Mutating a minibinder against the flagellar chaperone FliS

The target was FliS from Bacillota, a secretion chaperone that binds flagellin before its export. The site was mostly helical, with a hydrophobic surface bordered by charged side chains.

Target sequence: MPENPYQKYKKTRFETANREKLILMLYEGAIKSLNHAKKGMEEDNIELINESLKKSQDIINELMVSLNPEAGEIATNLYSLYDYMQRRLIEANLKKEIEPVKEVKKMVEELHETWKEAMLQVHKTKYAGQKKQGGFSLEG

Starting binder, 66 residues: QKLSEDEKIFKRAKGIYRLFSLFEENGIEISSEELKKLYEMAKNAKTPEEAKKAVDKFAKYYEKLI

Predicted structure:
Amino acid sequence: MPENPYQKYKKTRFETANREKLILMLYEGAIKSLNHAKKGMEEDNIELINESLKKSQDIINELMVSLNPEAGEIATNLYSLYDYMQRRLIEANLKKEIEPVKEVKKMVEELHETWKEAMLQVHKTKYAGQKKQGGFSLEG
Amino acid sequence: QKLSEDEKIFKRAKGIYRLFSLFEENGIEISSEELKKLYEMAKNAKTPEEAKKAVDKFAKYYEKLI
């Protein structure tokens, strides 16, 4: 049963909001797993290193496949940046070196902040025009 | 009030600048004139109005990226 255009529109808006949340959760998960990889490197815990770096790479891969090519060059640039991160984490695991892990973690943290601020700005612009109608009058 | 509206817009412009600087620092070329202009706008924003221009321009890309 095909969706009517109104239902498709509502589903797309809901999926966009969920996608924003998913992207932020992926960044948070990547930071957490990179911290675990750092700990593994500091403790010479090979099992923790392998598990944590694989998790980090899986998360970065999800970010890569989620990119929308319709955004143009910036999507291509982000893909290349994520691909660089993957190569650094592979090197970190092969050589058991902590510095590429720290490098990628810093990059992920900076991207995380950039996305959070972009989401806030977009929502502020939309809410500023519509805030009166949807204002919080919630009682508790 | 923790951050003024002006301070918030500068923080957002700085985040955009950092994204593009990550591209450059890692050898990822920014080739389109439109993105180069955005990068310069974010890098050089000295007033809240300049910062807002950069942030608003970036928001169009963000909306397509999500």

All structures and outcomes here came from prediction, and no affinity was measured. Each mutant was compared with its parent, the best design up to that point, and its mutations were kept only if it did better. Residues belong to the binder unless marked as the target's.

The model said Ile30→Lys with Tyr62→Met weakened the interface. Ile30, in a loop, had only grazed the target, whereas Tyr62, in the third helix, had hydrogen-bonded to target Glu20 and lain against target Trp115, Ala118, Met119 and Val122. The mutant could not be placed reliably, so blaming the lost ring and hydroxyl was only a guess.

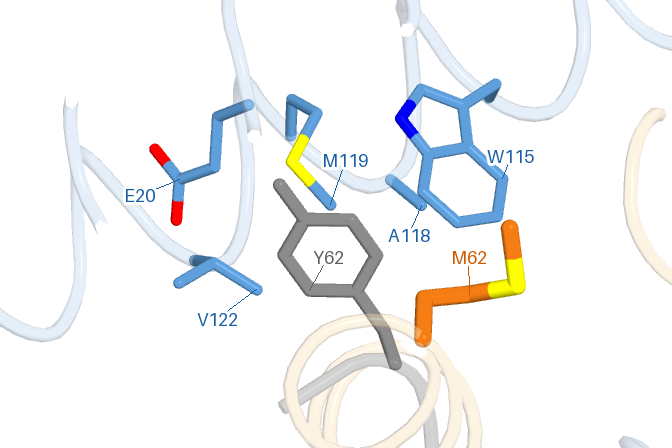
Tyr62→Met, with the old side chain gray, the new one orange, and target Glu20, Trp115, Met119 and Val122 blue. Here and below, any dashes link polar atoms that lie close in one sampled model; the text follows the consensus of the predictions, so the two can differ.

For Phe20→Asn with Leu35→Gln, predicted binding was lower. Both mutations made hydrophobic side chains polar beside target Ile74, probably a poor match for it. Position 20 lost its light touch there, while Gln35, in the second helix, kept that contact but left target Glu73.

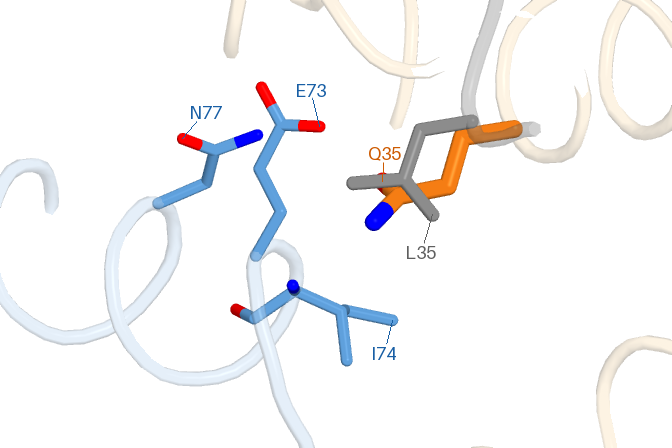
Leu35→Gln near target Glu73, Ile74 and Asn77.

The mutant carrying Leu19→Met and Tyr62→Trp was classed as neutral for predicted affinity, so the parent stayed. Met19, in the first helix, settled against target Leu111. Trp62 lost the hydrogen bond to target Glu20 but kept most of the packing, suggesting that another large aromatic could serve here.

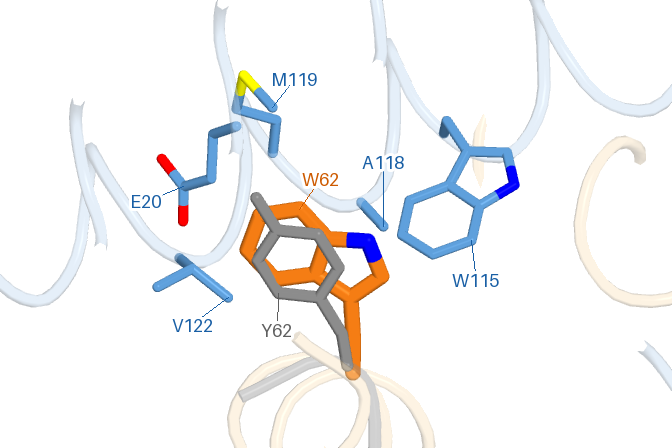
Tyr62→Trp among target Glu20, Trp115, Met119 and Val122.

As for Glu5→Lys with Phe23→Leu, the binder ended up binding worse in the model. Reversing the charge at position 5 removed a salt bridge to target Lys124. Further along the first helix, Phe23 had covered target Asn77, Leu78 and Leu81, and the smaller leucine no longer reached target Leu78. Either loss could have mattered.

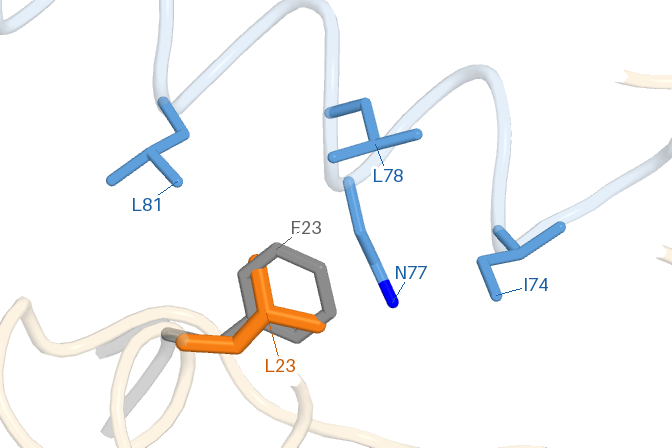
Phe23→Leu beside target Asn77, Leu78 and Leu81.

With Ile9→Tyr and Leu22→Met, binding was expected to be greatly improved. Position 9 stayed at the fringe of the interface. Leu22 had rested on target Leu81 alone, while the longer, flexible methionine also reached target Met107 and Leu111. That wider hydrophobic coverage was the likeliest explanation, although neither mutation was tested alone. Both were carried forward.

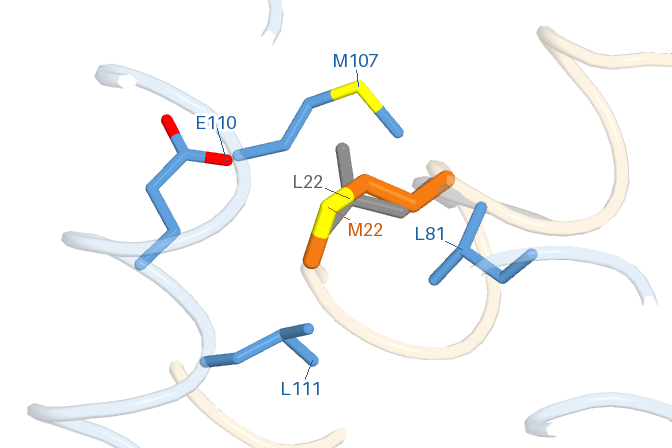
Leu22→Met with target Leu81, Met107 and Leu111.

Glu29→Leu with Glu63→Trp decreased predicted affinity relative to this new parent. Leu29 gained a backbone hydrogen bond to target Asn77. Trp63 lay against target Val122 and Lys126 but could not keep glutamate's salt bridge to that lysine, which may have outweighed the gains.

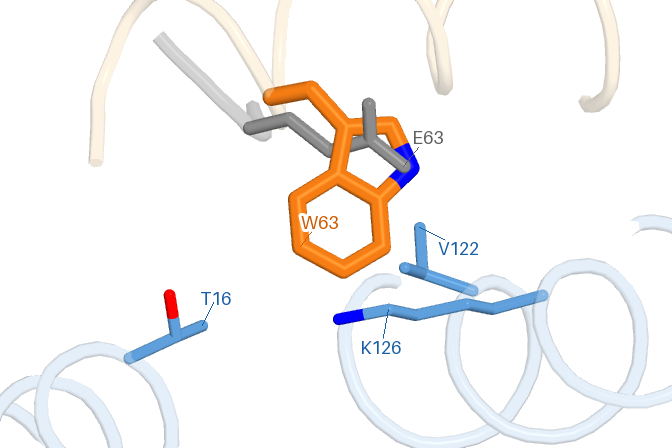
Glu63→Trp near target Val122 and Lys126.

The model said Lys11→Asn with Phe23→Gln greatly weakened the interface. The short, neutral Asn11 lost the salt bridges to target Glu113 and Glu117. Gln23 hydrogen-bonded to target Asn77 but gave up target Leu78. One new polar contact apparently could not repay the lost charge pairing and hydrophobic packing.

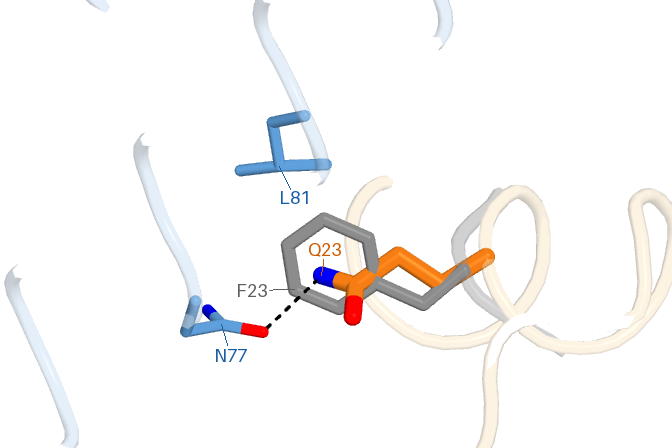
Phe23→Gln by target Asn77 and Leu81, with the parent laid onto the new pose.

For Phe58→Met with Leu65→Phe, computed binding was much lower. Phe58 had sat against target Thr114, Trp115 and Ala118, whereas methionine met target Ile74 instead. Phe65 kept target Ala71, Leu78 and Trp115 but traded target Ile74 and Ala75 for Leu67. Both third-helix positions stayed hydrophobic, so shape seemed to matter too.

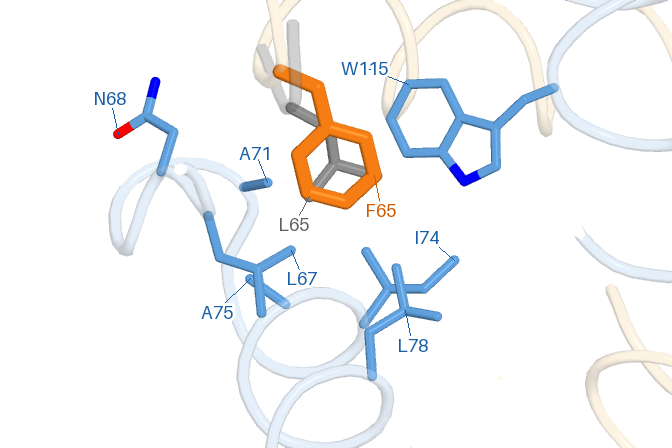
Leu65→Phe among target Leu67, Ala71, Ile74, Ala75, Leu78 and Trp115.

The mutant carrying Gly15→Leu and Phe23→His was classed as strongly reducing predicted affinity. No dependable bound arrangement emerged. In the parent, Gly15 had come close enough for a backbone hydrogen bond to target Thr114, perhaps leaving no room for leucine. Histidine also offered a more polar ring to target Leu78 and Leu81.

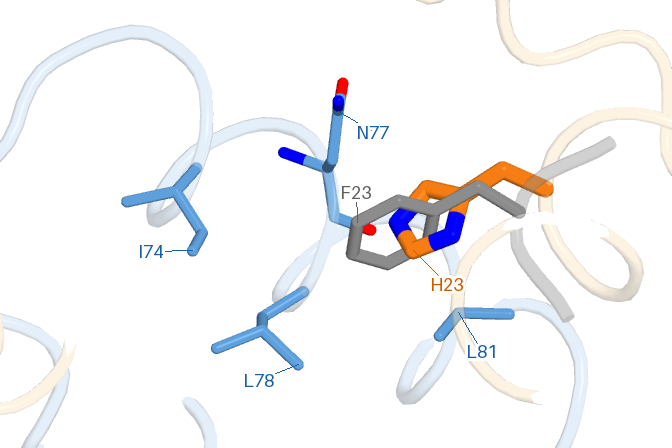
Phe23→His with target Asn77, Leu78 and Leu81.

As for Lys64→Gln with Leu65→Gln, modelled binding ended up far worse. Position 64 lost its contacts with target Asn68 and Ala71. Gln65 found a hydrogen bond to the backbone of target Gly72 but abandoned target Ile74, Ala75, Leu78 and Trp115, a greasy patch that probably suited an amide poorly.

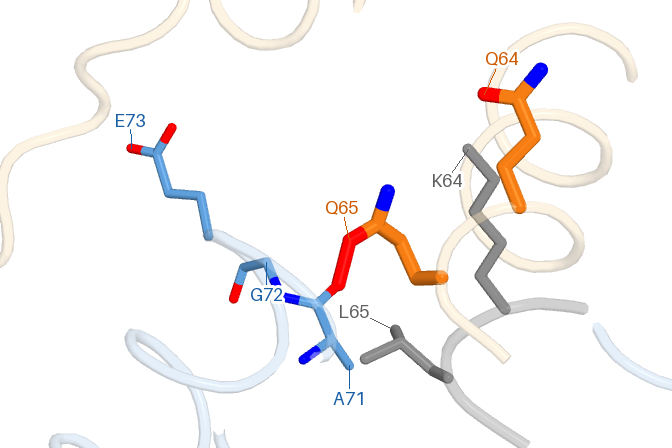
Lys64→Gln and Leu65→Gln by target Ala71, Gly72 and Glu73, with the parent laid onto the new pose.

With Leu19→Glu and Glu63→Asp, binding was expected to be severely compromised. Asp63 preserved the salt bridge to target Lys126, so suspicion fell on Glu19. Where leucine had skimmed target Ile74, Leu78 and Leu111, a charged side chain now pressed on the last of these, and burying an unpaired charge is usually costly.

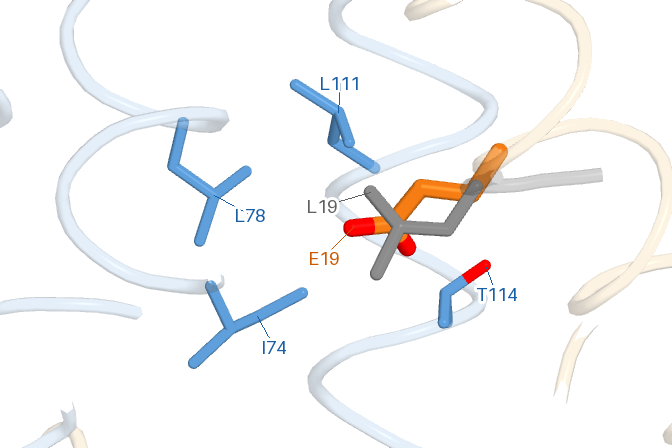
Leu19→Glu facing target Ile74, Leu78 and Leu111.

Leu19→Trp with Tyr61→Leu sharply decreased predicted affinity relative to the parent. Position 61 still touched target Ile74, and Trp19 now pressed against target Ile74, Leu78, Leu111 and Thr114. However, Lys11 lost both salt bridges. The bulky ring may have shifted the first helix, gaining local contact at a cost elsewhere.

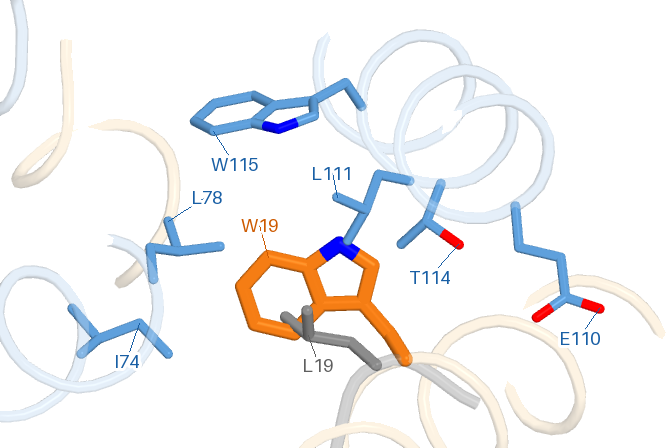
Leu19→Trp among target Ile74, Leu78, Leu111 and Thr114.

The model said Lys11→Met with Ser31→Gln left the interface much weaker. Methionine resembles lysine in reach but has no charge, and the bridges to target Glu113 and Glu117 vanished. In the loop, Gln31 kept the backbone hydrogen bond to target Glu73 but lost the one made by serine's side chain.

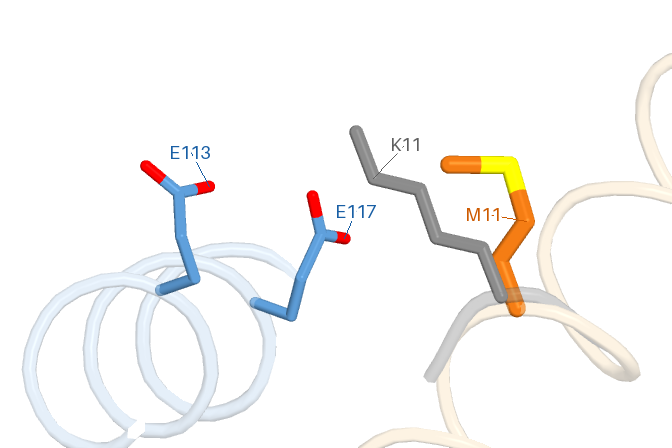
Lys11→Met opposite target Glu113 and Glu117.

For Ser31→Asp with Phe58→Ala, predicted binding was far lower. Asp31 replaced a hydrogen-bond donor with a negative charge beside target Glu73, presumably repelling it. Ala58 retained none of the ring's packing, and nearby Tyr62 lost its hold on target Glu20 and Trp115.

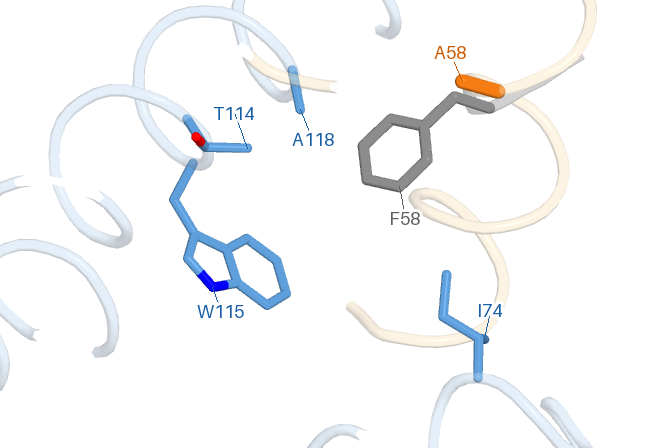
Phe58→Ala near target Thr114, Trp115 and Ala118.

The mutant carrying Ser31→Thr and Ser32→Asn was classed as enhancing predicted affinity, and it became the parent. Threonine kept a hydroxyl and both hydrogen bonds to target Glu73. Asn32 kept the backbone bond to that glutamate but exchanged a side-chain bond for packing. These small differences did not clearly explain the gain.

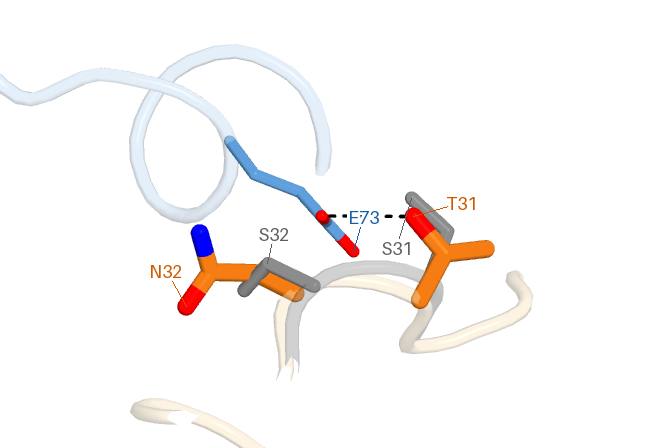
Ser31→Thr and Ser32→Asn around target Glu73.

As for Glu5→Trp with Asn26→Tyr, the binder was predicted to end up binding worse. Tyr26 kept asparagine's contacts with target Leu81 and Tyr84, reached target Met107 and hydrogen-bonded to target Glu103. Trp5, however, gave up the salt bridge to target Lys124 and merely brushed the target's tail, possibly the larger effect.

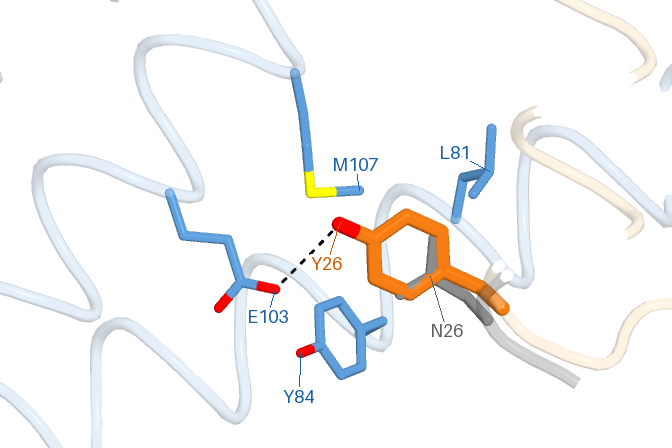
Asn26→Tyr with target Leu81, Tyr84, Glu103 and Met107.

Glu5→Asp with Asn26→Lys increased predicted affinity relative to the parent, and both were kept. Asp5 maintained the salt bridge to target Lys124. Lys26 lay along target Leu81, Tyr84 and Met107 and formed a new salt bridge to target Glu103. A hydrocarbon stem with a charged tip plausibly suited this border of the hydrophobic surface, though the two mutations were not separated.

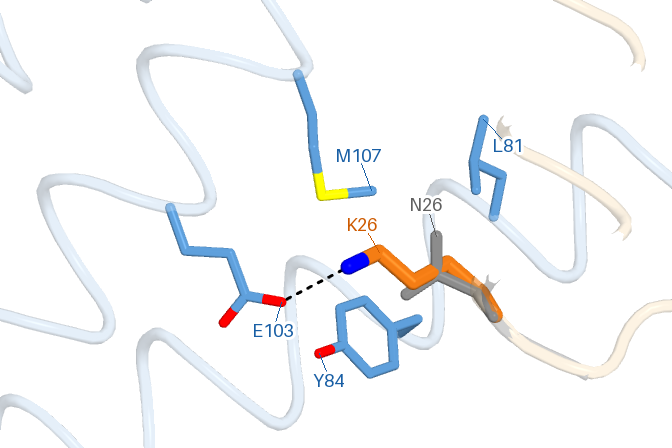
Asn26→Lys with target Leu81, Tyr84, Glu103 and Met107.

That mutant was the best design overall, with a confidently modelled interface and far better predicted binding than the start. It carried Glu5→Asp, Ile9→Tyr, Leu22→Met, Asn26→Lys, Ser31→Thr and Ser32→Asn.

Final sequence: QKLSDDEKYFKRAKGIYRLFSMFEEKGIEITNEELKKLYEMAKNAKTPEEAKKAVDKFAKYYEKLI

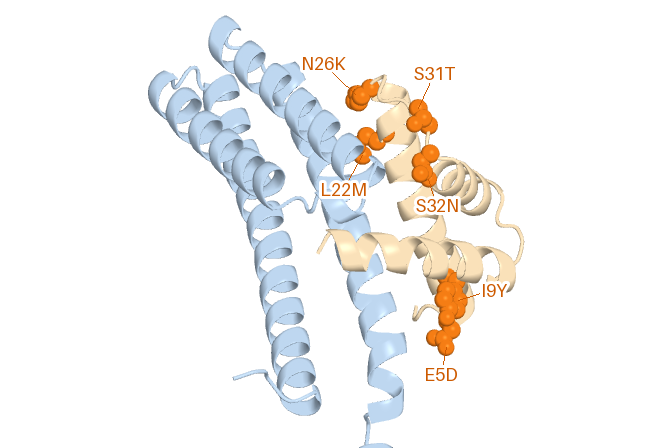
The final complex, with the target pale blue, the binder pale orange and the side chains that differ from the start as orange spheres.

Because mutations came in pairs, preferences at single positions remained inferences. The predictions favored a closely fitted hydrophobic center: Met22 and Phe23 over target Leu78, Leu81, Met107 and Leu111, and Phe58, a large aromatic at 62 and Leu65 around target Trp115. At the rim they favored complementary charges, with acids at 5 and 63 facing target Lys124 and Lys126, Lys11 facing target Glu113 and Glu117, and Lys26 facing target Glu103. A small hydroxyl side chain at 31 appeared to suit target Glu73.

The predictions disfavored mutants that removed those charge pairs, put polar side chains at 23 or 65, shrank 23 or 58, or placed an acid at 19 or 31. Mutants with much more bulk at 15, 19 or 65 also fared poorly, even when the larger side chain made new contacts.